The surface that this nanobody covered was mostly a stretch of β-strands on a PH domain-containing protein from Bacillaceae, with aromatic rings set among charged and polar side chains. Everything said here about binding, structures and outcomes alike, came from computational prediction rather than measurement.

The target's sequence: MTNHQRHDNHILAKQEIIIIEQKIEWFEKKQVTYQDFIYLYSNSLKTSGHVYPLNEVFDISYRWSKGQIGFLYIHTTGGVRTFHIQSDPRFFISEFRRTSHL

The starting nanobody: EVQLVESGGGVVQPGGSLRLSCAASGFTVSTSTMYWYRQAAGIERELIAAISSRGNIYYVDSVKGRFTISRDNSENTMYLQMNSLRAEDTGLYYCARFDPDLYTGTGSTSNLDSWGQGTLVTVSS

The two are predicted to dock like this:
């Protein structure tokens, strides 16, 4: 298999997440939701707001059931980062474990 | 309800060993994600070791090869075996567990953990 890019530029897996934002407009609270992703690379996880080297991520766990919004937990050396998910994270987590030799 | 009690701290010389215990009640240690933190004077708490609910283990680079995390289902207790202790290992050691029921909705630095009161380790020459 020929690799035309560095391994750190190749997406190995992705997980859909839901971003829920609370905004105050015209003195009223407004909830905005949109789709985003967490990407797994050979040496990192990338979210829209942060890049986690894999040596700083020691586990990914979840609480999700089909047909419901659930949670994905990224356990990092700086604390747990929590994301909303609406799809099965098990493939993403298995790819993370394989990549991290866990 | 949930309680974590650290013990086993003390004063040792550099190169010495200590074994810390984290006795738990109100949950099952063997199926929980749990952590050891330490806090030196004037510094924020540092995660030094963790064991996931599936048994995966993490150590910060400064303790790899010297510290060993383990747990004992029959005593519902997590341990930290600390060998080859150094002066910079001095600090207050806490155990903690991840509690997904403490969701805050913000996703910043986590208050998702239950904590013990800590046990003091002093490494002095």

Residues were numbered sequentially along each chain, without an antibody scheme. The binder's CDR1 met the target's Phe58 and His75, while CDR2 lay against Phe58, Asp59, Thr77, Arg97 and Leu102. CDR3 covered Arg63, Tyr73, His75, Val80 and Thr82. Each step was made on, and compared with, the best design so far, which we'll call the parent.

The first step combined F98Y and G107D, and predicted affinity decreased. The binder's Phe98 had rested against the target's Tyr73, His75 and Val80, whereas Gly107 only grazed the surface. The variant could not be placed reliably, so a poorly accommodated hydroxyl was only one possible cause.

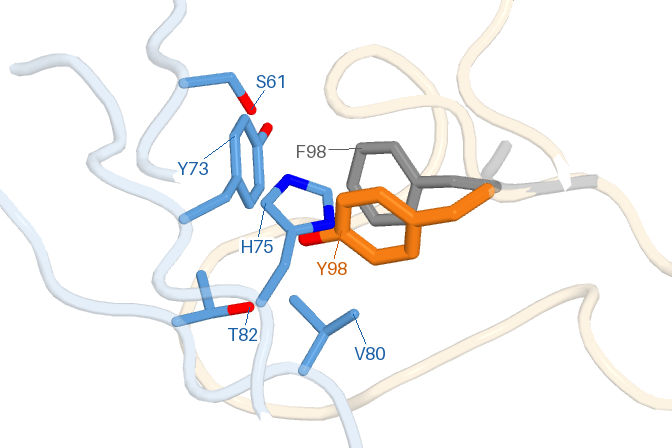
F98Y, laid onto the parent's pose near Tyr73, His75 and Val80, with the old side chain gray, the new one orange and target residues blue. Throughout, dashed lines are the polar contacts of just the one model drawn; the text follows the consensus of the predictions, so the two can differ.

With D101W and Y103M, both in CDR3, predicted affinity fell. Asp101 had formed a salt bridge with the target's Arg63, and Tyr103 had leaned on its Thr82. No trustworthy complex emerged, perhaps because tryptophan could not replace the charge pairing.

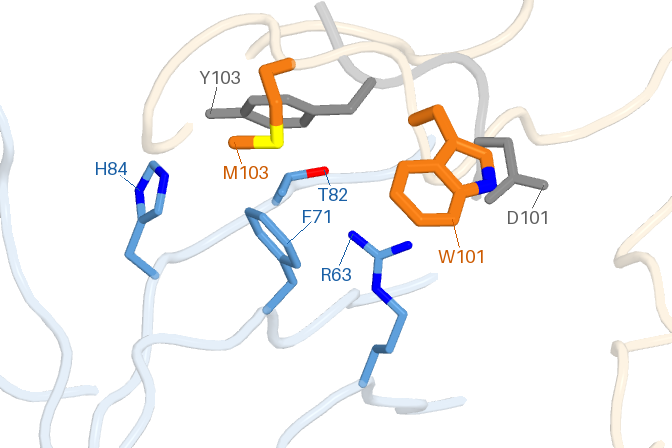
D101W and Y103M beside the target's Arg63, Phe71, Thr82 and His84.

Next came S52F, D101E and G107R, which lowered predicted affinity and left the binding position uncertain. Glutamate kept the charge facing the target's Arg63 but lengthened its reach. Phenylalanine may also have been too bulky where serine had sat against the target's Asp59.

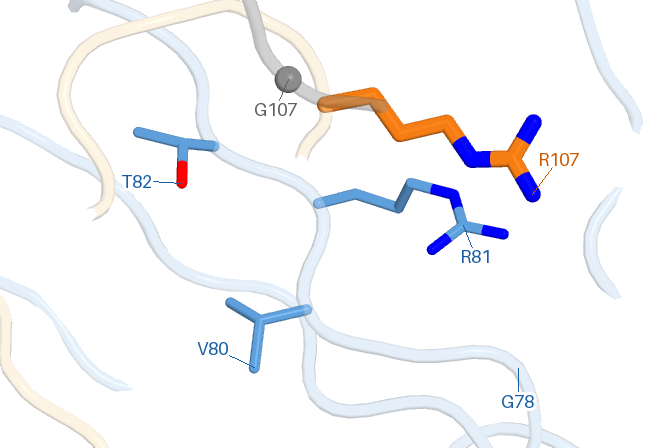
G107R near the target's Val80, Arg81 and Thr82.

Y58E, P100V and Y103M together decreased predicted affinity. They removed a ring from the target's Phe58 and Thr77, a proline from its Arg63 and Tyr73, and another ring from its Thr82. Lost packing was plausible, although no dependable structure showed it.

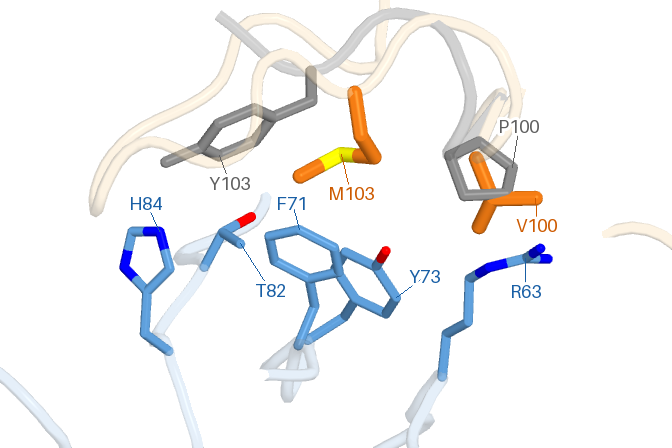
P100V and Y103M with the target's Arg63, Tyr73 and Thr82.

In CDR2, R54S and Y58R brought a drop in predicted affinity. Serine removed a positive charge close to the target's Arg97, but arginine replaced the ring lying on its Phe58 and Thr77. The complex was not convincingly modelled, and losing that ring may have outweighed any relief from repulsion.

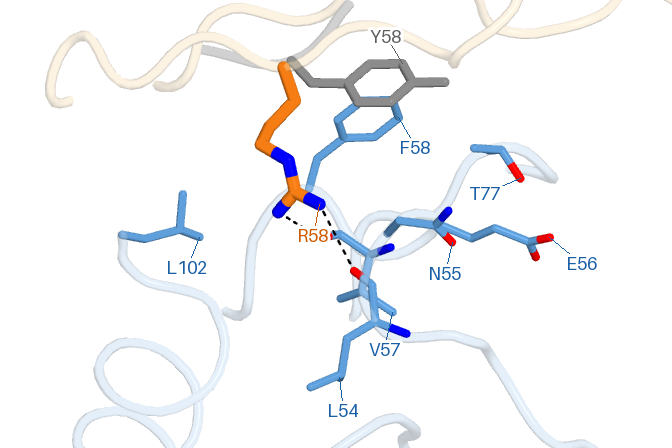
Y58R near the target's Phe58 and Thr77.

After P100M and G107Q, predicted affinity was lower, with no clear docking arrangement. Proline had nestled against the target's Arg63 and Tyr73, and a long, flexible methionine may have suited that partly polar spot less well.

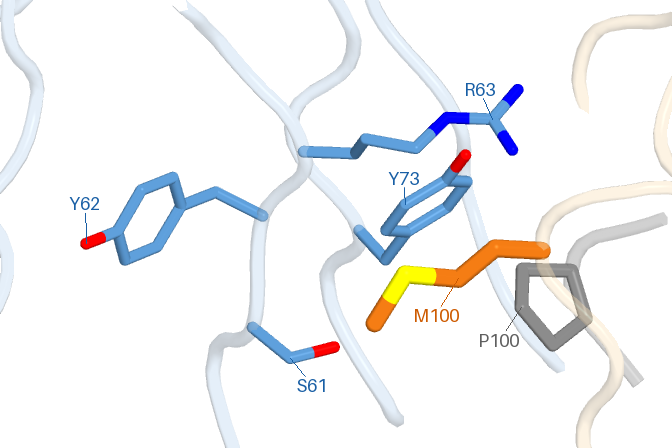
P100M beside the target's Arg63 and Tyr73.

The next step introduced Y35R, F98R and S110T, and predicted affinity declined. Tyr35 had touched the target's Phe58 and hydrogen-bonded to its His75, a residue that the binder's Phe98 also contacted. The new pose was unreliable, but two arginines were probably costly to bury on this aromatic patch.

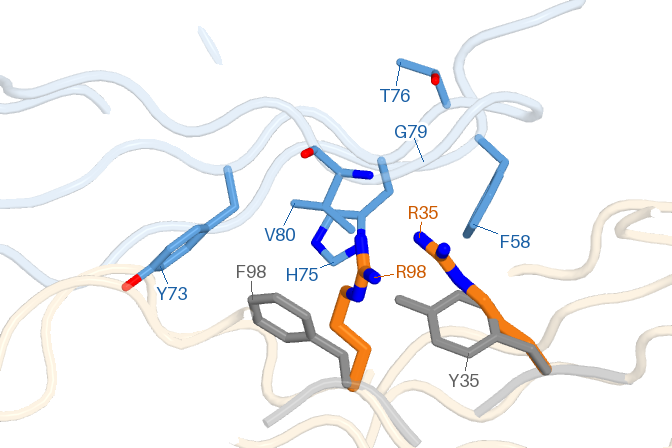
Y35R and F98R, overlaid on the parent's pose, with the target's Phe58, Tyr73 and His75.

Pairing A50V with T109L reduced predicted affinity. Ala50 had fitted against the target's Phe58, while Thr109 just brushed its Gly78. Crowding by valine was a reasonable guess, with no settled structure to test it.

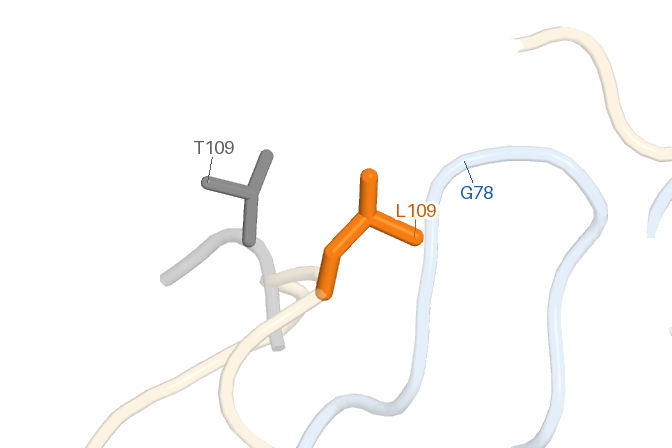
T109L, superimposed on the parent's pose, near the target's Gly78.

S52T and Y103F increased predicted affinity, and this variant became the parent. Threonine kept the contact with the target's Asp59. Without its hydroxyl, the ring at 103 moved from the target's Thr82 to Tyr73 and Val80, plausibly better partners for a nonpolar group. The binder's Asn56 meanwhile lost touch with Leu102. Neither mutation was tested alone.

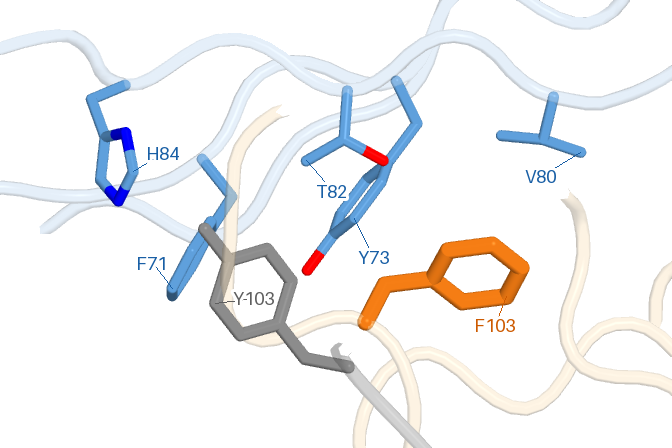
Y103F among the target's Tyr73, Val80 and Thr82.

With G107D and D113A, predicted affinity increased greatly, and both were carried forward. Neither new residue held a steady contact, and Gly107's backbone hydrogen bonds to the target's Arg81 and Thr82 disappeared. Elsewhere, Phe103 left the target's Tyr73 and Val80 for Phe71 and His84, and the binder's Thr106 traded a hydrogen bond to His84 for packing against Ile20. This suggested an indirect benefit from rearranging CDR3.

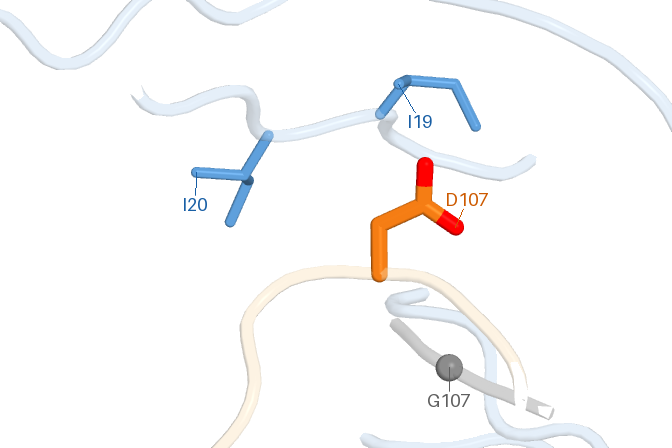
G107D, with the old binder laid onto the new pose, near the target's Ile19 and Ile20.

F103L, T109D and S110W sent predicted affinity down. Leucine lost the ring's hold on the target's Phe71, Thr82 and His84, and Asp109 gave up threonine's contact with Arg81. Trp110 reached the target's Gly78 and Gly79, but that apparently did not compensate.

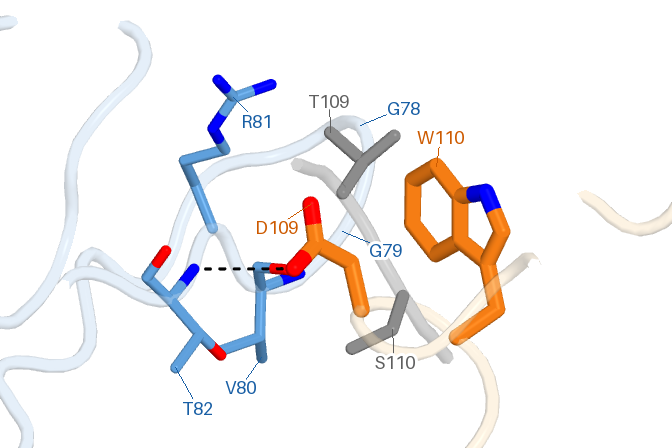
T109D and S110W along the target's Gly78, Gly79, Val80 and Arg81.

Then came V29I, T52S and F103Y, and predicted affinity decreased. Ile29 stayed off the interface, Ser52 still met the target's Asp59, and Tyr103 kept the same partners as phenylalanine. Apart from Thr106 leaving the target's Ile20, the contacts offered little explanation.

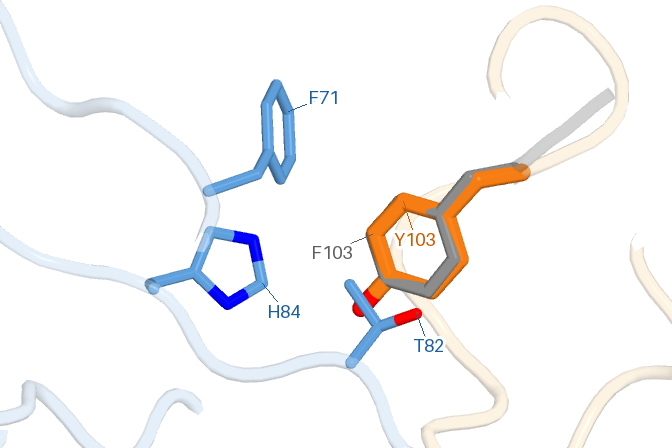
F103Y against the target's Phe71, Thr82 and His84.

T33I, P100D and S108D raised predicted affinity, and all three entered the parent. Isoleucine packed against the target's His75, which threonine had only skimmed. Asp100 formed a salt bridge with the target's Arg63 and hydrogen-bonded to Tyr73 while still lying against it. Asp108 had no steady partner, and Phe103 exchanged the target's His84 for Tyr73. Both fuller packing and charge pairing could have contributed.

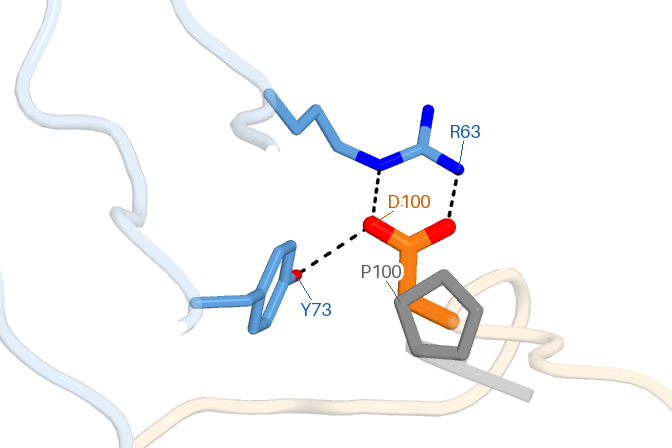
P100D with the target's Arg63 and Tyr73.

Under Y35F, Y58R and F98Y, predicted affinity fell sharply, and the binder could no longer be positioned with confidence. Tyr35 and Tyr58 had both pressed on the target's Phe58, and Phe98 on its Tyr73, His75 and Val80. Altering so much of this aromatic cluster probably disturbed its fit.

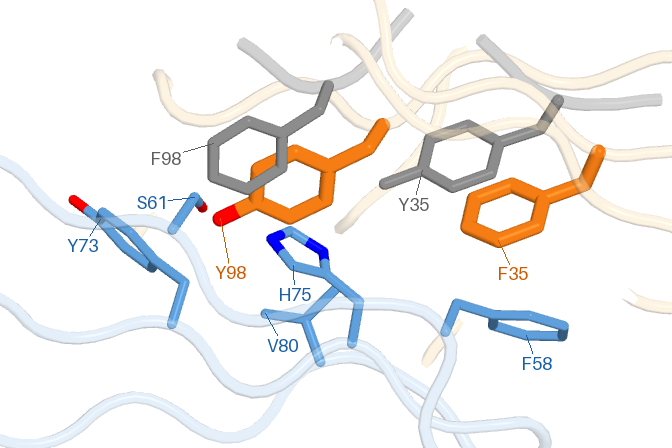
Y35F and F98Y near the target's Phe58, Tyr73 and His75.

I33T, T52S and T109L produced a large decrease in predicted affinity. Thr33 again hardly reached the target's His75, and the framework's Leu47 lost contact with its Phe58, while contacts at 52 and 109 changed little. Looser packing was a possible cause, though the changes looked modest for so large a drop.

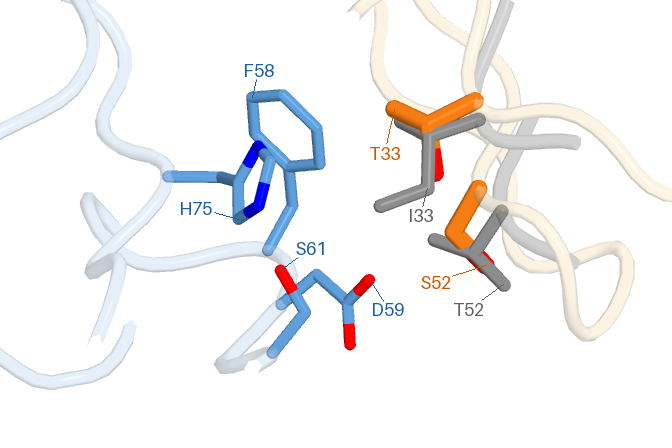
I33T and T52S beside the target's Asp59 and His75.

When I33N was joined by D100F, predicted affinity dropped steeply. No credible pose was found. Asparagine offered the target's His75 less nonpolar surface, and phenylalanine could make neither the salt bridge to Arg63 nor the hydrogen bond to Tyr73, so either might have been responsible.

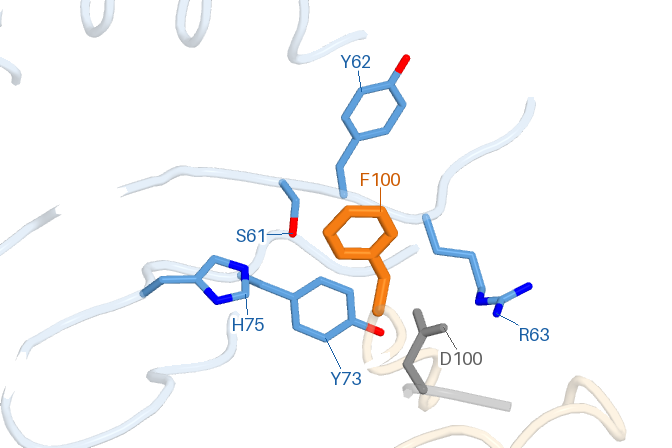
D100F, laid onto the parent's pose, near the target's Arg63 and Tyr73.

Y35A with F98M decreased predicted affinity greatly, leaving the complex ill defined. Both mutations removed rings, one from the target's Phe58 and the other from its Tyr73, His75 and Val80. Alanine and methionine presumably could not fill the same space.

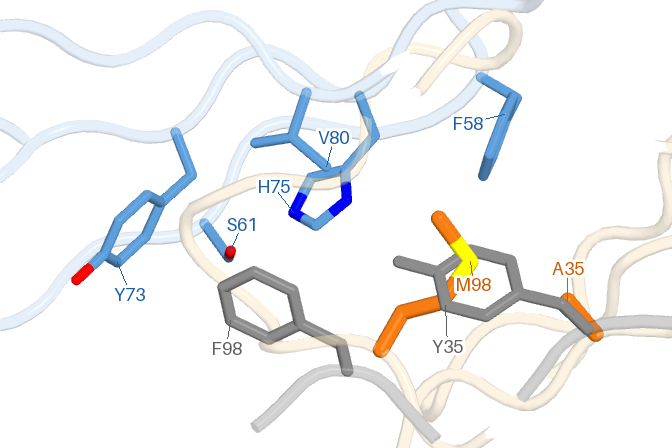
Y35A and F98M, overlaid on the parent's pose, with the target's Phe58, Tyr73, His75 and Val80.

R54Y and N56I lowered predicted affinity. Tyrosine stayed against the target's Arg97 without the like charge, but Ile56 lost the contact that asparagine had by then regained with Leu102, and merely grazed Phe58. That loss may have outweighed any electrostatic relief.

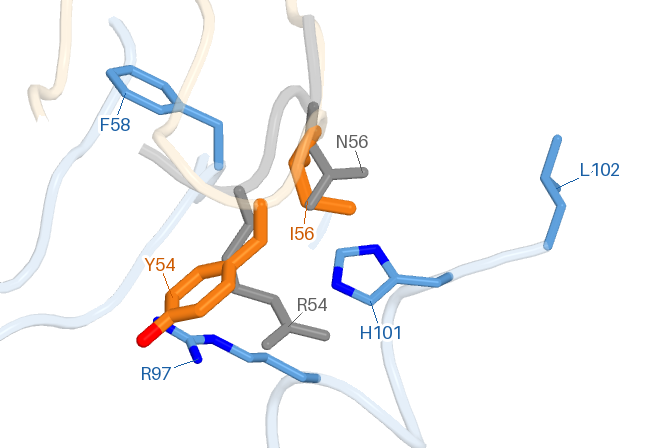
R54Y and N56I near the target's Phe58, Arg97 and Leu102.

The best design overall therefore carried T33I, S52T, P100D, Y103F, G107D, S108D and D113A. Its interface was modelled with confidence, and its predicted affinity was far above that of the start.

Its sequence: EVQLVESGGGVVQPGGSLRLSCAASGFTVSTSIMYWYRQAAGIERELIAAITSRGNIYYVDSVKGRFTISRDNSENTMYLQMNSLRAEDTGLYYCARFDDDLFTGTDDTSNLASWGQGTLVTVSS

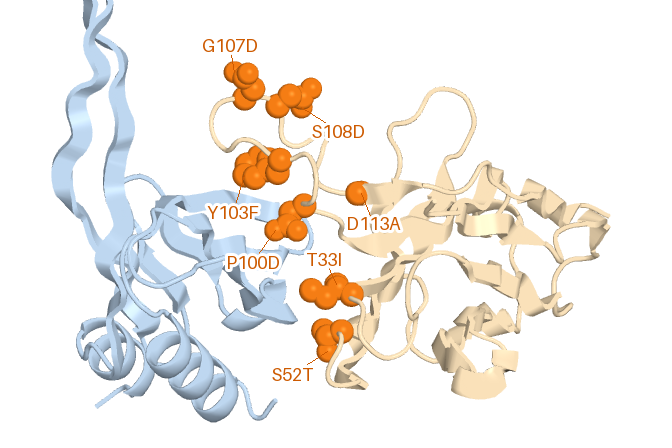
The whole final complex, with the target pale blue, the binder pale orange and side chains that differ from the start as orange spheres.

So what did this target want from a binder? Mutations always came in groups, so the preferences at single positions remained inferences. The predictions favored an aromatic core, with the binder's Tyr35 and Tyr58 on the target's Phe58, and its Phe98 across Tyr73, His75 and Val80. Around that core, they favored isoleucine at 33 against the target's His75, a small alanine at 50, threonine at 52 beside Asp59, and asparagine at 56 near Leu102. In CDR3, they favored aspartates at 100 and 101 facing the target's Arg63, and phenylalanine at 103 on its Phe71, Tyr73 and Thr82. The pair Asp107 and Ala113 also helped, seemingly by reshaping the loop.

The predictions argued against putting charges into the aromatic core, removing its rings, adding hydroxyls at 98 or 103, crowding 50 or 52, and replacing the acids near the target's Arg63 with bulky nonpolar groups.